# Designing a minibinder for the molybdopterin synthase catalytic subunit

The target is the molybdopterin synthase catalytic subunit from Pseudomonadota.

Target sequence: MQGATIHSWLNISIFEHDFDLGVEEHNLRTQDIDNNGALVAFQGMVRVFDQAIALKSLFIEHMPLVTEKEIGKIAILARKNWNISQCRIIHRVGMLAKNEKIMLIIVTAKHRSEAFNAAQFIMDYLKTAAPFWKREFFEDGSSIWVEPKTSDTIAAARW

Starting binder: DDDDEFDDEEFERIIAAFKKIAIKAKGKYDYSERKNESPNSILKAVGIDFEEFAEFWEELDKEDPKLAGIFLELFKDFMAYVRKR

Folding the sequences together gives this model.
Amino acid sequence: MQGATIHSWLNISIFEHDFDLGVEEHNLRTQDIDNNGALVAFQGMVRVFDQAIALKSLFIEHMPLVTEKEIGKIAILARKNWNISQCRIIHRVGMLAKNEKIMLIIVTAKHRSEAFNAAQFIMDYLKTAAPFWKREFFEDGSSIWVEPKTSDTIAAARW
Amino acid sequence: DDDDEFDDEEFERIIAAFKKIAIKAKGKYDYSERKNESPNSILKAVGIDFEEFAEFWEELDKEDPKLAGIFLELFKDFMAYVRKR
């Protein structure tokens, strides 16, 4: 694990397999009970329908090591700004079917405003700063590599 | 002028490799069949060792995080360019 920084409050995973929100919430909520007053979780899923051509699946790549470190920097900034207690970030890669879970962010904090702000901050920055590449496959057999969206850049810039 | 940091030579070599890839992409080499491939596969096809790239990136990030960020954005732009062709 050369160059990786391990923090007791931060757990980042990137893998292909599925995950369980209930298990992840339970594990995080029961650590550091004395400092938790709020928990915010966000789970993203592959959308079912977007345009005239229905989405079939989503393929996601990352750059091993680099992506994890960039996500870590985002989480560390969130802790600096809102003094969050624990943070769990999961992002899946590989081929994902419609309505499958893509990613999970769980943040705990002493108060709800800190938890909400930190979760929103991490989500907004993750979409633009961490190197992920997404390819959409459609029911008609076509596919595209998704380009970065201006709305994601605007959302990150508000911070 | 020695404010040009440590590992400037390695940075210039990687920039030169990206320039060579861009020139190759503009030439007769047809990337249209490669737009379905992963970033790692595309890099290997043009002679870049992805593992060494990641290690260089990590060292650059330790020494100059702003420059590492710029370099990462260049790589992301390169992938977008290759996939549009």

All structures and binding outcomes here are computer predictions, not laboratory measurements.

## Binder helix 4 and its surroundings

Problem: What happens when the binder's helix 4 takes K to R at position 76 and R to K at position 83?

Solution: The mutant is a poorer predicted binder. Neither design docks reliably, so contacts cannot say why. The start remains the parent, which only an improvement replaces.

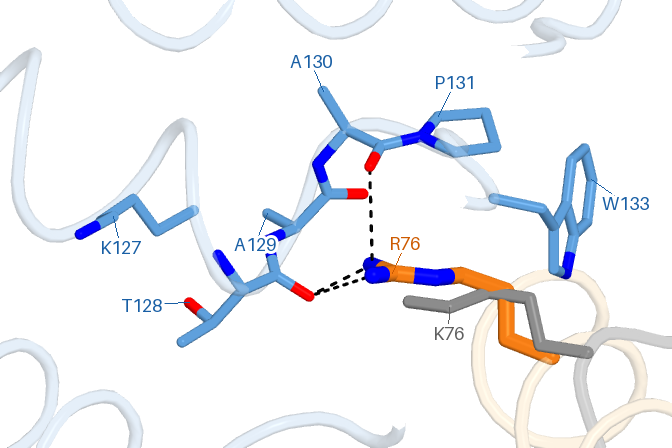
K to R at position 76 near target T128, P131 and W133, with the old side chain gray, the new one orange and target residues blue. Dashes in these pictures mark polar contacts in a single prediction; only those that persist from model to model count as bonds in the text.

Problem: What about E to I at loop position 37 with R to M at position 83?

Solution: Predicted binding is about the same. Replacing these charges with hydrophobic groups still gives no dependable placement, and the parent stays.

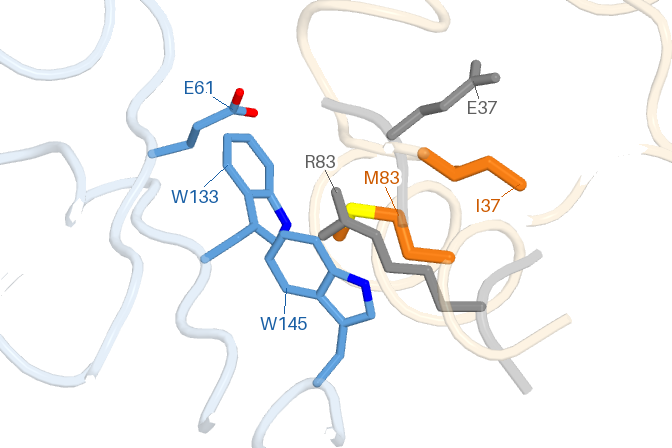
R to M at position 83 and E to I at position 37, with target E61, W133 and W145.

Problem: How does R to M at position 83 fare alongside L to A at position 72 and K to R at position 84?

Solution: This is a far better predicted binder and becomes the parent. A defined pose appears, with binder A72 against target E70 and binder M83 against target W133 and W145. Binder R84 lies along target I144, W145 and E147, hydrogen-bonding to the W145 backbone and forming a salt bridge with E147. The small alanine may let the helix approach closely, though no mutation can be credited alone.

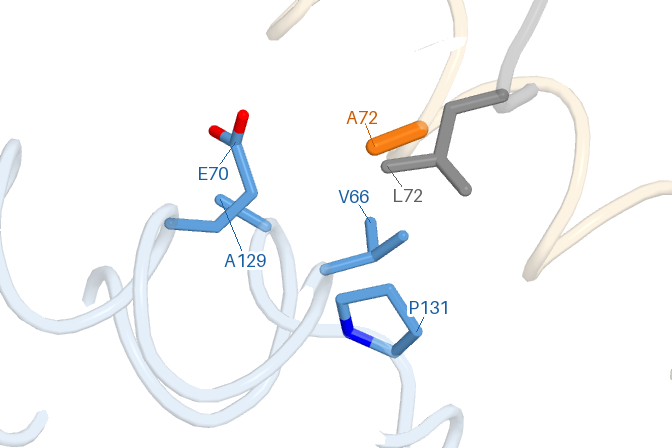
L to A at position 72, with target V66, E70, A129 and P131.

## Binder helices 3 and 4 along the target surface

Problem: What follows from E to F at position 58, in helix 3, and G to S at position 69, in helix 4?

Solution: The mutant is a better predicted binder, and both mutations carry forward. Binder F58 gives up glutamate's salt bridge to target K69 but packs against L65, V66 and K69. Binder S69 hydrogen-bonds to target E70 and K73, which glycine only grazed. Either the hydrophobic cover or the new hydroxyl could be responsible.

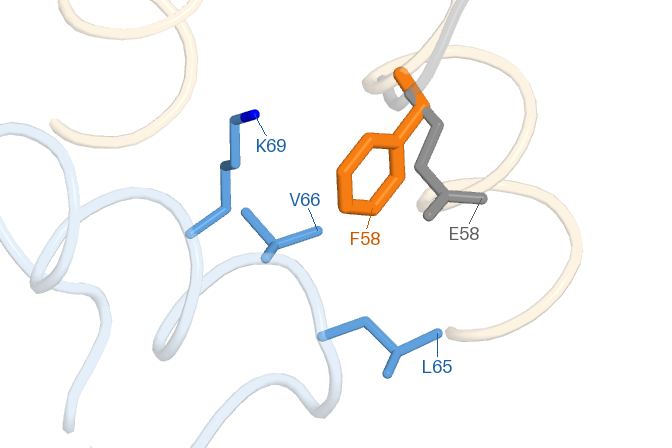
E to F at position 58, with target L65, V66 and K69.

Problem: How does helix 4 respond to F to L at position 75 and A to G at position 80?

Solution: A far poorer predicted binder results. Binder L75 keeps target M63 but loses the ring's contact with W133, while binder G80 loses target P148. Thinner packing and glycine's tendency to loosen helices are plausible causes.

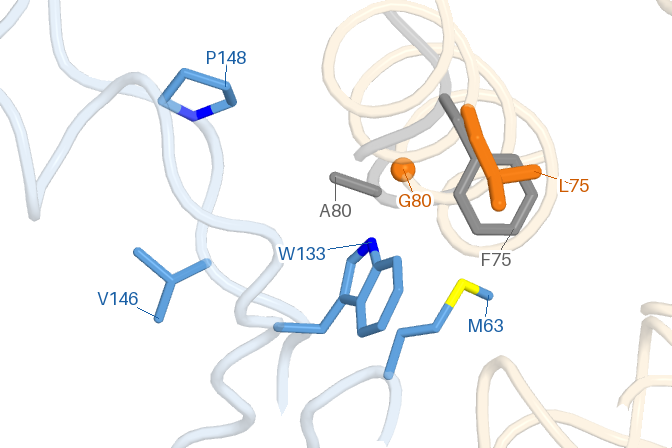
F to L at position 75 and A to G at position 80, with target M63, W133 and P148.

## The binder's prolines, loop and helix 3

Problem: What do P to E at position 39, in helix 2, and P to K at position 65, in helix 4, do?

Solution: They make a far poorer predicted binder, with no reliable pose. Binder P39 had rested on target E61 and W133, and the backbone of binder P65 had hydrogen-bonded to target K73. Proline's rigidity may help shape these contacts.

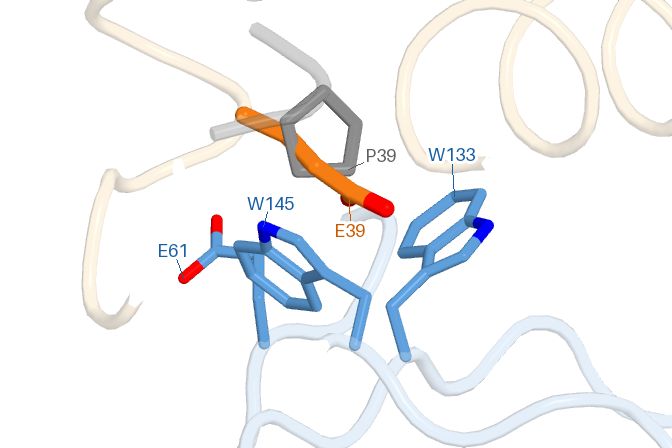
P to E at position 39, overlaid on the parent's pose, with target E61, W133 and W145.

Problem: Suppose we combine E to R at position 37, A to M at position 54 and D to Y at position 77?

Solution: The mutant is a far poorer predicted binder. The old residues scarcely reached the target. Now binder R37 makes a backbone hydrogen bond to target W145, binder M54 meets target L65 and V66, and binder Y77 meets target P148. Yet binder F58 loses target K69, so the added bulk may disturb the fit.

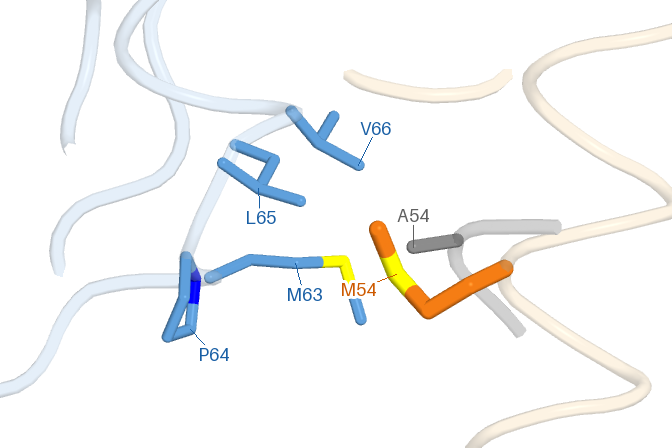
A to M at position 54, with target M63, P64, L65 and V66.

Problem: And A to E at position 54, E to L at position 73 and D to W at position 77?

Solution: Again the predicted binder is far poorer. Binder W77 gains target P148, but binder E54 and L73 only skim the surface, and binder F50 leaves target M63, P64 and W133. A carboxylate probably suits this hydrophobic patch badly.

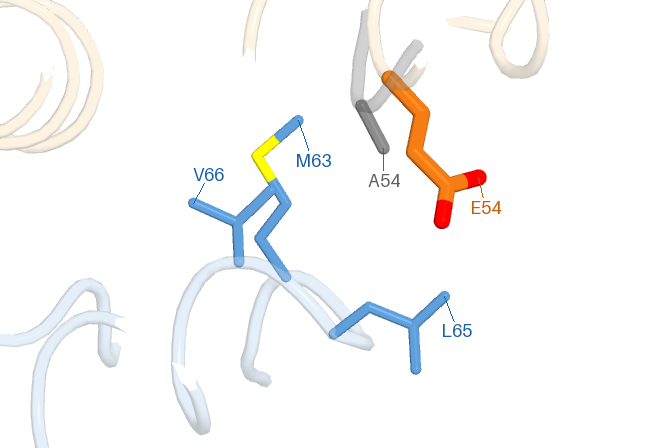
A to E at position 54, with target M63, L65 and V66.

Problem: What comes of E to W at position 37 with F to N at position 53?

Solution: The result is a far poorer predicted binder that no longer docks convincingly. Binder E37 had little contact to lose, whereas binder F53 packed on target M63, a job for which small, polar asparagine seems ill suited.

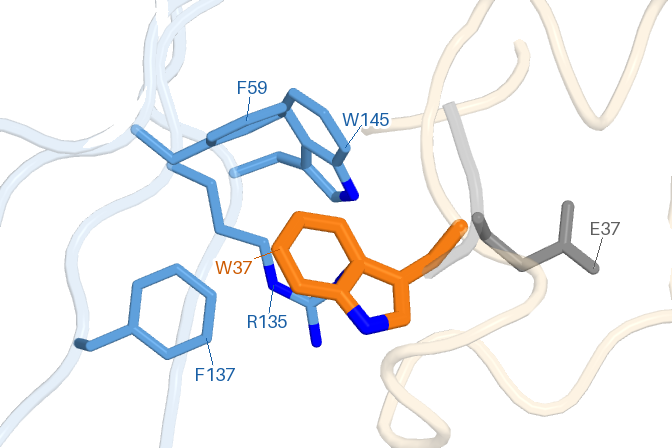
E to W at position 37, with target F59, R135, F137 and W145.

## Around the target's tryptophans and helix

Problem: How do P to K at position 39 and R to H at position 84 compare with the parent?

Solution: Together they give a far poorer predicted binder. Binder K39 keeps proline's packing and adds hydrogen bonds to target E61 and H62. Binder H84 trades the salt bridge with target E147 for a hydrogen bond and stops packing on W145. Losing arginine's reach and charge, or proline's rigidity, may outweigh the additions.

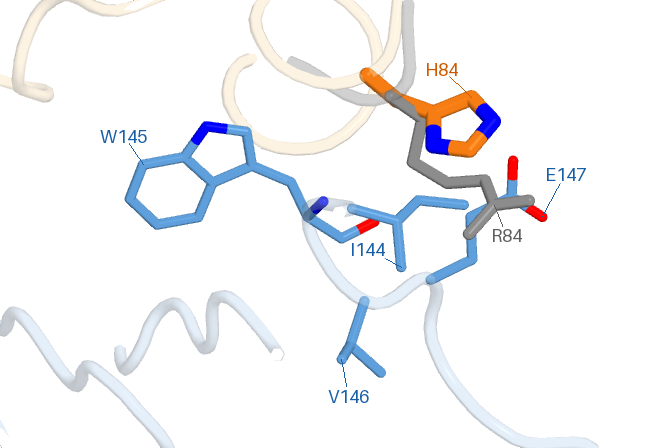
R to H at position 84, with target I144, W145 and E147.

Problem: Within helix 3, what is the effect of F to V at position 50 and W to Y at position 57?

Solution: This mutant is a better predicted binder and takes over as parent. Binder V50 retains target M63 and P64 while releasing W133. Binder Y57 preserves tryptophan's packing on target V66, K69 and E70 and adds hydrogen bonds to E70 and K73. Tyrosine plausibly suits a site that is partly hydrophobic and partly charged, although valine may also contribute.

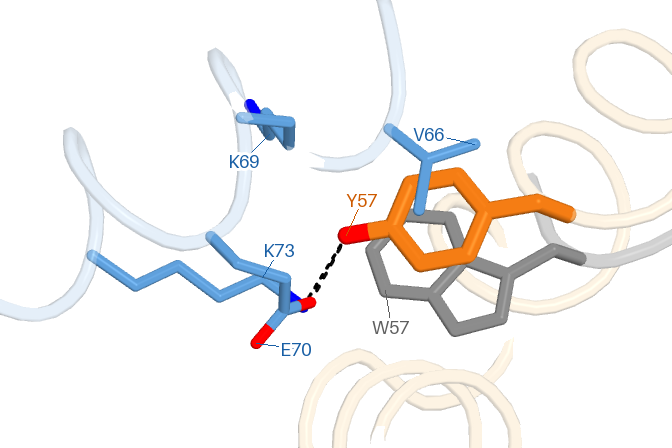
W to Y at position 57, with target V66, K69, E70 and K73.

Problem: Where do F to Y at position 53 and R to E at position 84 lead?

Solution: They lead to a far poorer predicted binder. Binder Y53 still packs on target M63 and V66. Binder E84, however, loses arginine's hold on target W145 and its salt bridge to E147, which it now merely brushes. Like charges probably keep them apart.

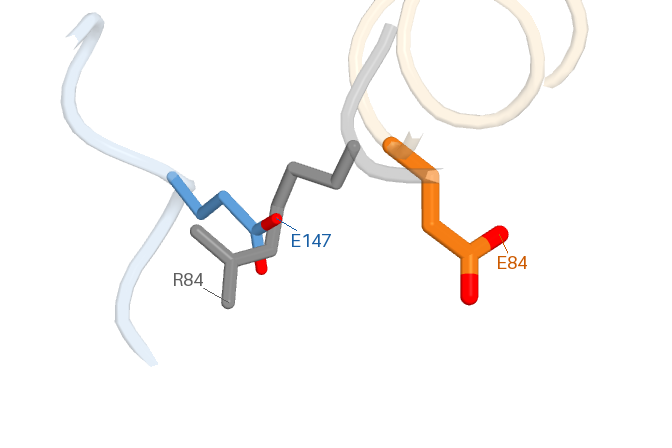
R to E at position 84 beside target E147, with the parent overlaid on the mutant's pose.

Problem: What if E to I at position 37 accompanies F to L at position 53?

Solution: The mutant is a poorer predicted binder. Binder position 37 stays marginal, while binder L53 keeps target M63 but loses V66. Phenylalanine seems better able to span both.

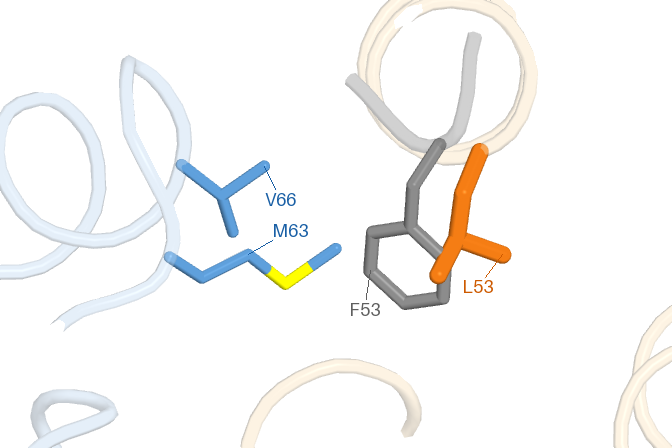
F to L at position 53, with target M63 and V66.

## Backbone shape and the interface rim

Problem: What happens with A to P at position 54 and P to V at position 65?

Solution: This is a far poorer predicted binder, without a trustworthy pose. In the parent, binder A54 touches target L65 and binder P65 bonds to target K73. A proline inside helix 3 may kink it, and removing one from helix 4 may also matter.

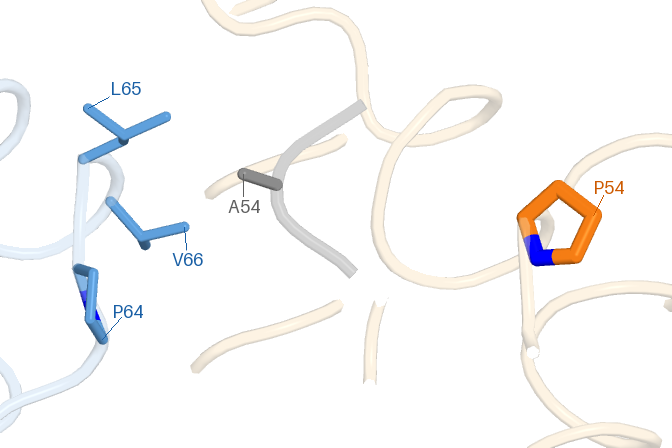
A to P at position 54, overlaid on the parent's pose, with target P64, L65 and V66.

Problem: How about F to N at position 58 with E to Q at position 73?

Solution: Predicted binding is essentially unchanged, so the parent stays. Binder N58 abandons target Q2, L65 and K69, while binder Q73 gains a hydrogen bond to the backbone of target T128. Either these effects cancel or the ring at 58 matters little.

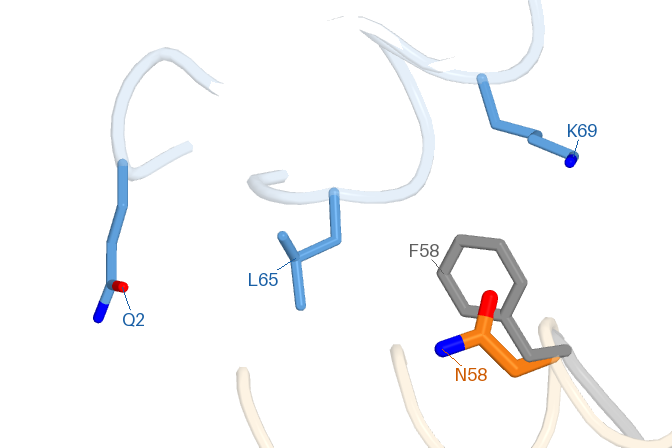
F to N at position 58, with target Q2, L65 and K69.

Problem: What do P to N at position 39 and M to Y at position 79, in helix 4, produce?

Solution: They produce a far poorer predicted binder with a shifted pose. Binder N39 leaves target W133 and W145 for E61. Binder Y79 keeps target W133 and hydrogen-bonds to E61, but binder S38 and N40 lose their bonds to that glutamate. The larger tyrosine may displace them.

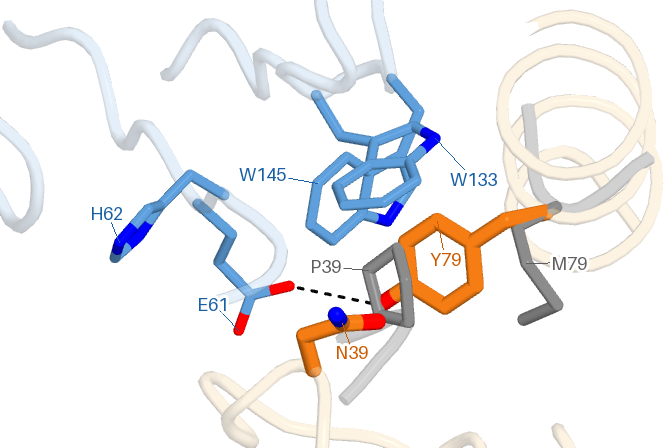
P to N at position 39 and M to Y at position 79, with target E61, H62, W133 and W145.

Problem: How does P to H at position 39 fare with K to L at position 76?

Solution: The pair makes a far poorer predicted binder. Binder H39 keeps both target tryptophans and adds bonds to E61. Binder L76 still packs on target P131 and W133 but lacks lysine's amine to bond with the T128 backbone. Binder F75 also loses target W133, suggesting a poorer overall fit.

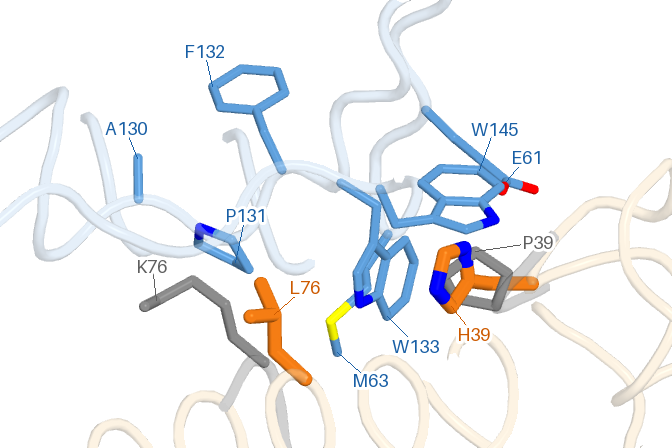
K to L at position 76 and P to H at position 39, with target E61, P131, W133 and W145.

## What the target wants

The best design is the parent carrying V50 and Y57, a far better predicted binder than the start. It also keeps F58, S69, A72, M83 and R84.

Final binder: DDDDEFDDEEFERIIAAFKKIAIKAKGKYDYSERKNESPNSILKAVGIDVEEFAEFYFELDKEDPKLASIFAELFKDFMAYVMRR

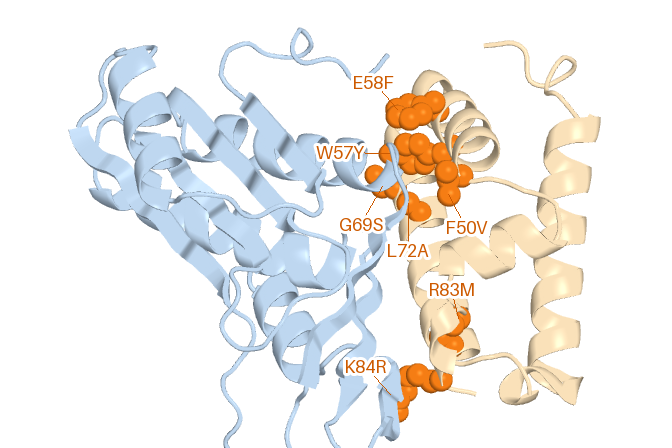
The final complex, with the target pale blue, the binder pale orange and side chains that differ from the start as orange spheres.

The predictions favor hydrophobic cover on two target patches. Binder V50, F53, a small A54 and F75 cover target M63 to V66, while binder P39, F75, M79 and M83 lie against target W133 and W145.

Beside these, they favor well-placed polar groups: binder Y57 and S69 for target E70 and K73, with a small A72 nearby; binder S38 and N40 for target E61; binder K76 for the target T128 backbone; and a long, positive binder R84 for target E147. The ring at binder position 58 appears negotiable.

The predictions disfavor replacing binder P39 or P65, shrinking F53 or F75, enlarging positions 54 and 77, and putting an acid at 84. These mutations all came with others, so each lesson is an inference. Extra contacts alone often fail to make a better predicted binder.